Designing a nanobody against ABHD11

The binder covers a patch of sn-1-specific diacylglycerol lipase ABHD11 where helices carrying acidic and hydrophobic side chains meet a stretch of loop. The structures and outcomes described here are all model predictions, and none has been checked by experiment.

Target sequence: MLYSKIEGEGKPLLILHGFLGMSDNWKTLANQYVSNGFEVHSIDLRNHGRSFHSEVFNYEIMVDDVLKYCQFKNLKNINLMGHSMGGKVAMLFAVLHPNITDKLIVADIGTKFYPQHHQQILAGLNAVDFSKNPSRSDVEGILSDYISDLGTRQFLLKNLYWETPEHLAFRFNLKVLTANIDEVGKALSDGFVYKKPAFFIRGGHSNYILDADFEGIKNHFPAATFDTIPNAGHWLHAENPALFLEQTLRFLNLVLST

Starting nanobody: QVQLQESGGGLVQAGGSLRLSCAASGTFNRYYIIGWYRQAPGKQREWVAGITDFGNINYADFVKGRFTISRDNAKNTVFLQMNSLKPEDTAVYYCNRRPIVKSGGPEPWGKGTQVTVSS

The two are predicted to dock like this:
């Protein structure tokens, strides 16, 4: 069973983090969705955060994990939001289980194939030797040699925790995620369609969703709408949380005419 | 590996009908779609219709009401019933199985089955 932090009452809103993320990334925004009348489920996907570790890691099984979570919690009609890898899981869940999905929000990821682009991140993470008892500052220093973007380093460093009182570890299953990184970039196959409302939101400085991608996205999500956070990159929900909240709430509060 | 064989093409007059078959051998993974594509001379291959392992069906807009996709699980065969055929439907028709996610590499295609609709 996936770990989640559940807050508030109202229409369920499930939030799926990106690759190497966790539910903690969404704490501030989750509180704001709660204040707007949602029951928020901030989920840790398999091999991430406080969820179980497994040698099996692919999109199909991650969709099954979310389905089992919904069944266990007796959730029959949800709003679903995902960022990056979590956005791909959310898209796949919506096309496979449209009867329990109401509204879909996808943050800064498209339906296309993404060539491997995590090599420097994984190299930095694998360069950390926890057997030498590095401090948080030591880990940050090692990551800065591989990863120049401060936002990315801050995002990854949130995964450090005291595994014992004496040494740090990463919460995510680095070995399995490294071994299965080719899965993360996979595209949706032709012919899978979700016809209910979907909202794709991108960072204006991000290249994950280009204007040229809109047609391919609409082939899978014909009711898709798009918006941009003009001064944000890939971590748009952290870089401009106020505008992210405003745009996503506007979508979540739409009344379906059927 | 899963092998797919298209059959059932032929020559028909406009307004006529054909039934295409897509016979599969091998083992299917979970979460897949078996779909029909077509390619007319000088044009790009285009989606026609598909049926998922869960029974969900999707048609291209140009097909609306004229074609019906179905599956015979006992024979491991997917059918495309094409009614009210038009000359514009003249193409080679291909079937293909796709998992829900795919890599960026090239996908194999069979030889297809020719459909020719005369006016």

Numbering is sequential along each chain and follows no antibody scheme. The starting design is the first running best.

Problem: What do the binder edits I33R in CDR1 and K102S in CDR3 do together?

Solution: The modelled interaction gets weaker, and both are dropped. R33 still lies against target G191 and F192 and adds a hydrogen bond to the G191 backbone. S102 keeps the backbone bond to target A187 but loses lysine's packing on A187 and S189. Neither edit can be blamed individually.

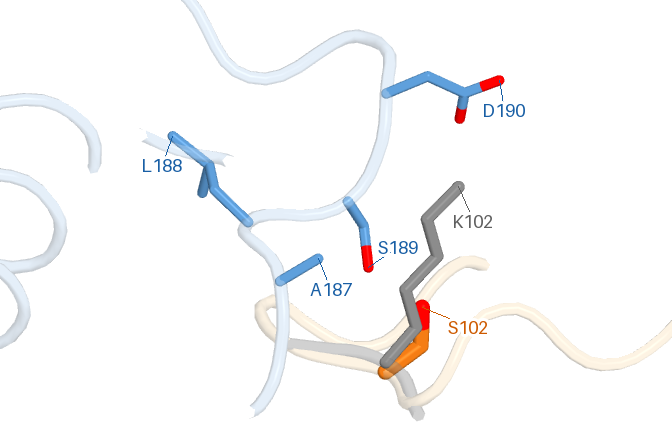
K102S is shown near target A187, S189 and D190, with the old side chain gray, the new one orange and target residues blue. Only one of the repeated predictions is pictured each time, with dashes for its possible hydrogen bonds; the discussion ignores those that don't recur across predictions.

Problem: How does the binder fare with R98L and V101P in CDR3?

Solution: It scores far below the running best, and both edits are discarded. R98 touches target S189 and D190, while V101 rests on target Y59, L92, K186 and A187. The variant cannot be placed reliably, so its contacts are unknown.

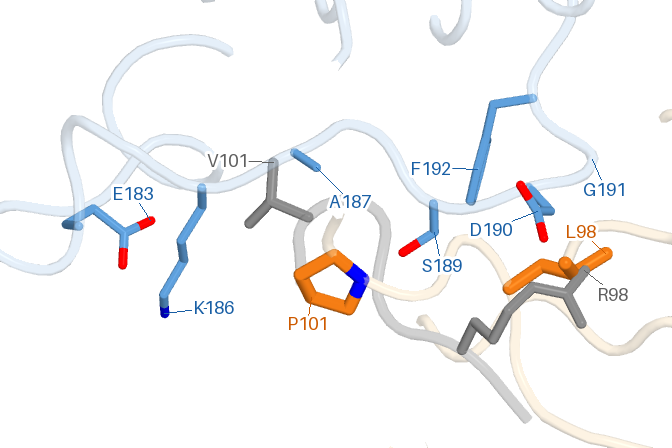
R98L and V101P are overlaid on the earlier pose, near target K186, A187, S189 and D190.

Problem: What follows from I100T in CDR3?

Solution: Predicted binding is essentially unchanged, and I100 stays. Isoleucine packs against target E60, L92, L96 and F192. The smaller, polar threonine loses L92 but hydrogen-bonds to E60, changes that may offset each other.

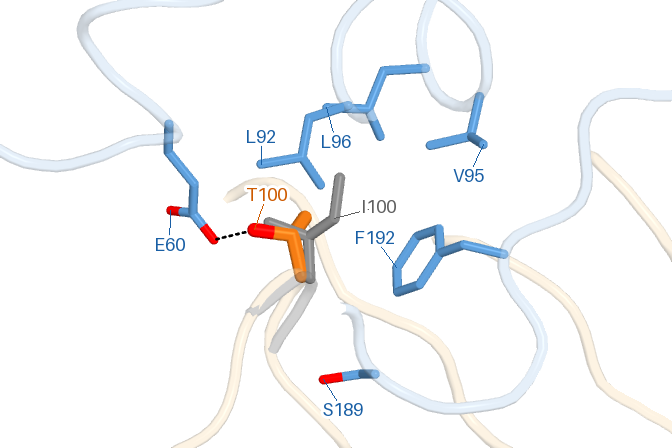
I100T is shown with target E60, L92, L96 and F192.

Problem: What is the effect of Y31D in CDR1?

Solution: Predicted binding is reduced, so tyrosine remains. Y31 lies against target E60, D64 and L96 and hydrogen-bonds to D64. Aspartate makes no lasting contact, and binder R30 loses its salt bridge to D64. The acidic patch probably repels the added negative charge.

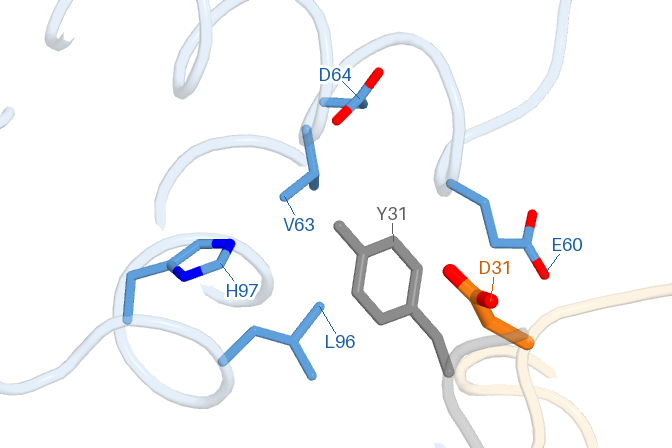
Y31D is shown with target E60, D64 and L96.

Problem: What happens with K102G in CDR3?

Solution: The variant scores about level with the running best and is not adopted. Packing on target A187 and S189 disappears, but the backbone bond to A187 survives, suggesting that the lysine side chain contributes little.

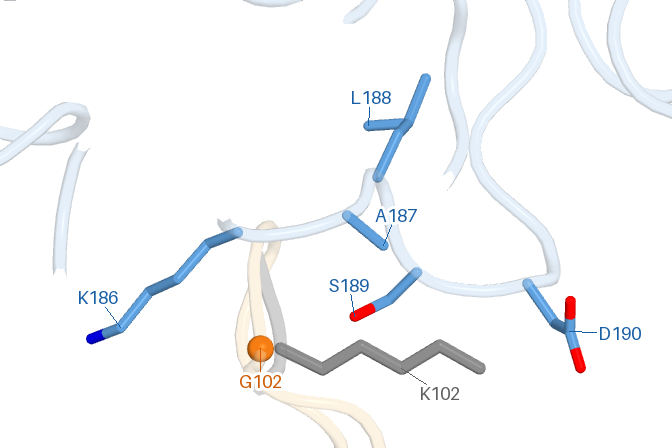
K102G is shown beside target K186 through D190.

Problem: Where does V101G in CDR3 leave the design?

Solution: It underperforms badly in silico and is set aside. No trustworthy pose emerges. Glycine removes the side chain that meets target Y59, L92, K186 and A187 and may also loosen the loop.

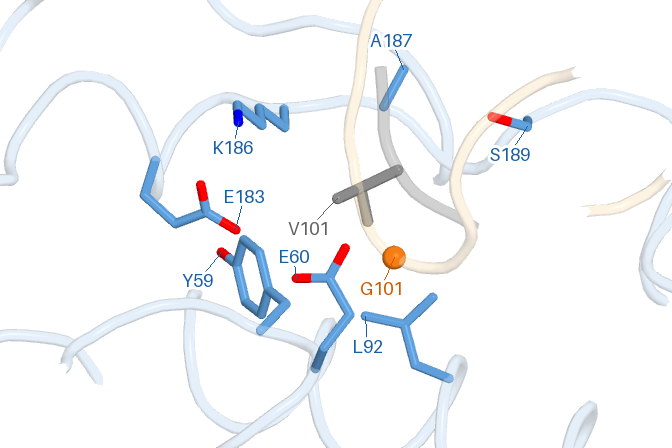
V101G is overlaid on the earlier pose, near target Y59, L92, K186 and A187.

Problem: What comes of pairing V101I with K102L in CDR3?

Solution: The pair scores below the running best, and neither is kept. I101 retains target Y59, L92 and K186 but trades A187 for L188. L102 keeps its backbone bond to A187 while no longer packing against it. A poorer fit around A187 is plausible, though this round cannot separate the edits.

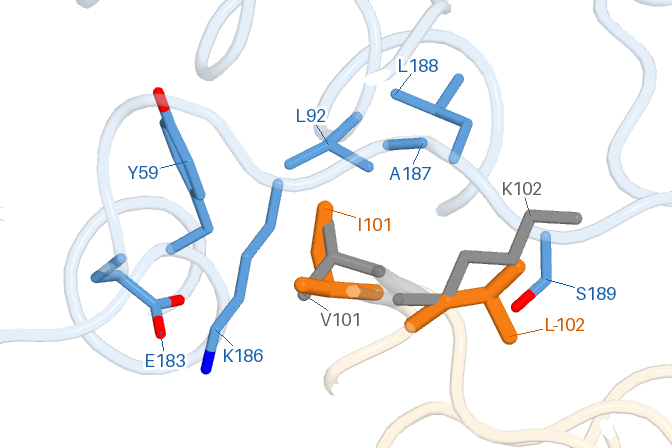
V101I and K102L are shown with target Y59, L92 and K186 through S189.

Problem: How does Y32H in CDR1 affect the design?

Solution: The modelled interaction holds roughly steady, and Y32 is retained. Tyrosine only grazes target F192, and histidine just brushes E60 and F192. Binder F54 and N56 gain contacts with target H97 and V95, to no evident benefit.

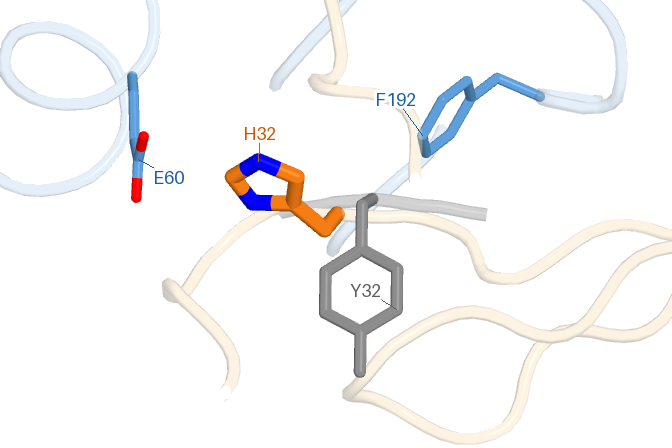
Y32H is shown with target E60 and F192.

Problem: What does V101Y in CDR3 do?

Solution: Predicted binding is sharply reduced, so valine stays. The variant has no dependable pose. Tyrosine may be too large for the space by target Y59, L92 and A187. Together with the glycine result, this suggests a site that needs a compact side chain.

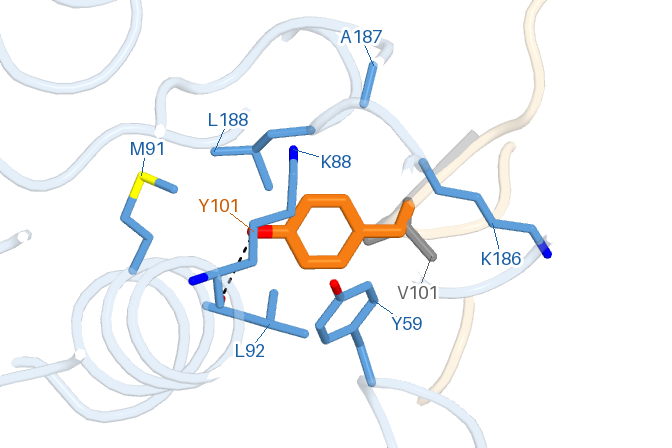
V101Y is shown with target Y59, K88, M91, L92 and K186 through L188.

Problem: How does I100L in CDR3 compare?

Solution: It outperforms the running best in silico and is carried forward. Leucine touches the same target residues, E60, L92, L96 and F192, and keeps the backbone-to-backbone bond with S189 while losing another bond to that residue. The contacts do not explain the gain, though the different branching may fit better.

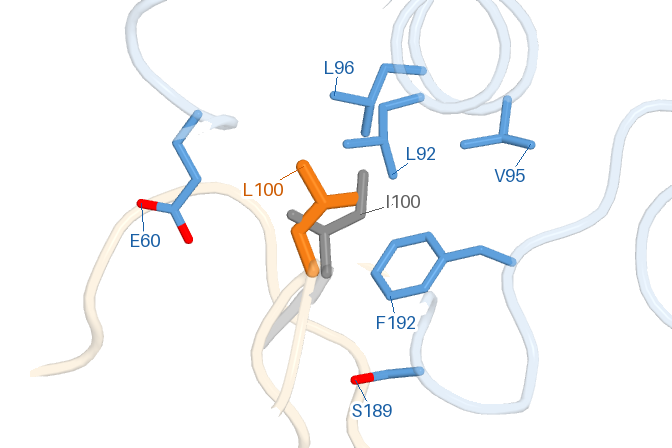
I100L is shown with target E60, L92, L96, S189 and F192.

Problem: What is the result of L100F in CDR3?

Solution: The modelled interaction weakens, and L100 remains. The ring keeps leucine's packing partners, and binder K102 gains a salt bridge to target D190. However, binder Y31 loses target L96 and binder V101 loses target L92, so the ring may displace its neighbours.

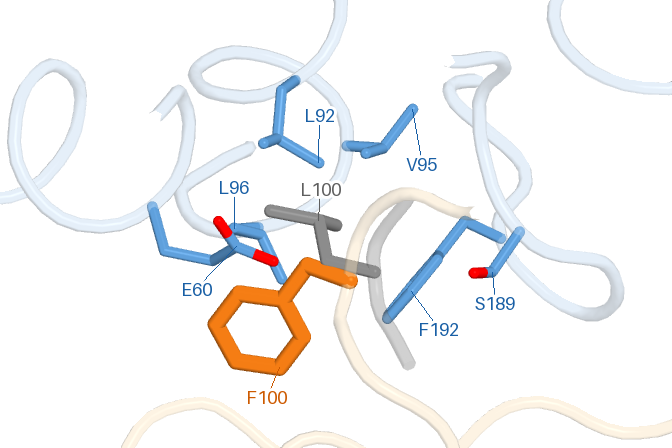
L100F is shown with target E60, L92, L96, S189 and F192.

Problem: What do R98N and L100Y in CDR3 do in combination?

Solution: Predicted binding is improved, and both join the running best. N98 gives up arginine's salt bridge to target D190 and only skims S189. Y100 keeps leucine's packing and adds a hydrogen bond from its backbone to S189. Binder N56 now bonds to the target L96 backbone, and binder S103 reaches target F113. Y31 and V101 lose the same contacts as with phenylalanine, so those losses alone cannot explain that earlier result. The credit here belongs to the pair.

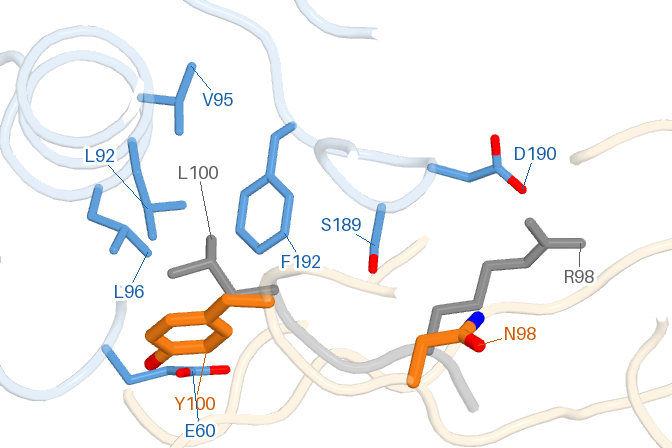
R98N and L100Y are shown with target E60, L92, L96, S189, D190 and F192.

Problem: What changes with F54N in CDR2?

Solution: The variant scores above the running best and replaces it. Phenylalanine packs against target L96, whereas asparagine hydrogen-bonds to its backbone. Binder T52 now packs on L96, and binder N56 bonds to the target V95 backbone. A small amide probably suits these backbone groups better than a ring does.

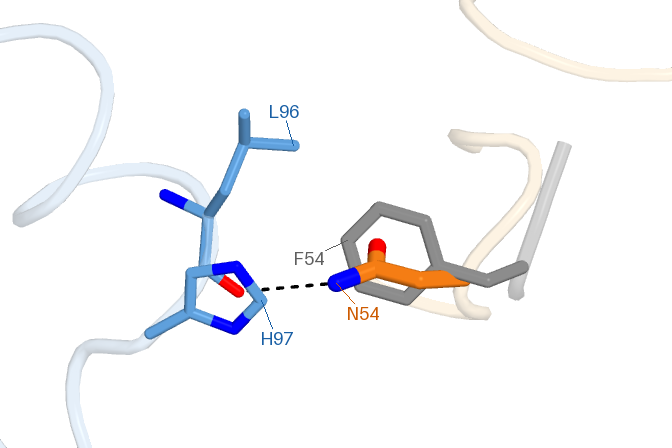
F54N is shown with target L96 and H97.

Problem: What does Y100F in CDR3 do to this design?

Solution: The modelled interaction gets much weaker, and tyrosine is kept. F100 still packs on target E60, L96 and F192 and adds V63 and L92. One bond to S189 goes, as do the contacts of binder T52 with target L96 and binder S103 with target F113. Only a hydroxyl is removed, so it appears important, although no hydrogen bond from it is seen and the reason remains uncertain.

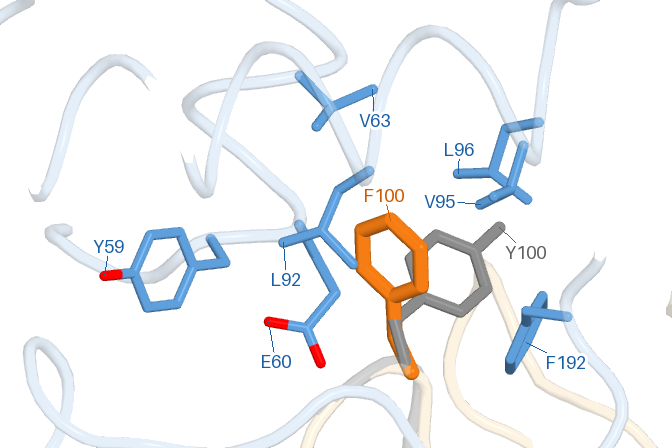
Y100F is shown with target E60, V63, L92, L96 and F192.

The best design overall carries F54N, R98N and I100Y relative to the start. It scores far above the starting nanobody, and its interface is predicted with confidence.

Final sequence: QVQLQESGGGLVQAGGSLRLSCAASGTFNRYYIIGWYRQAPGKQREWVAGITDNGNINYADFVKGRFTISRDNAKNTVFLQMNSLKPEDTAVYYCNRNPYVKSGGPEPWGKGTQVTVSS

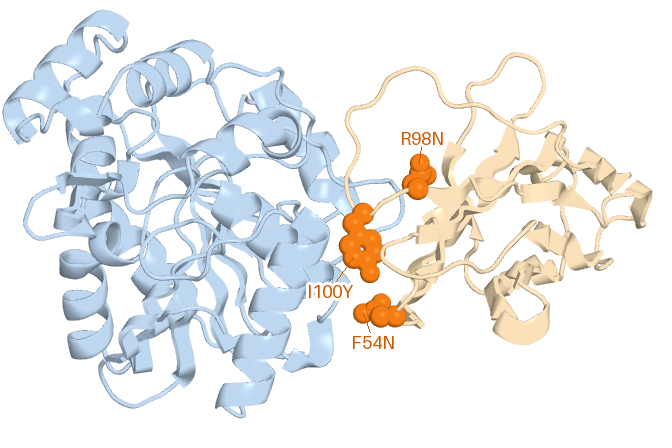
The final complex is shown with the target pale blue, the binder pale orange and the changed side chains as orange spheres.

For this target, the predictions favor a binder built around CDR3 positions 100 and 101. Tyrosine at 100, alongside N98, lies against target E60, L96 and F192, while valine at 101 meets target Y59, L92, K186 and A187. The binder backbone at 99, 100 and 102 bonds to target S189 and A187, and the side chain at 102 seems dispensable.

Around this core, the favored design keeps R30 and Y31 at target D64, with N54 and N56 bonding to the target backbone at V95 and L96. Binder I33, Y37, W47 and N58, of which only I33 was varied, cover target D190 through V193.

The predictions argue against aspartate at binder position 31, phenylalanine at 100, and glycine or tyrosine at 101. The pairs I33R with K102S, R98L with V101P, and V101I with K102L are also disfavored.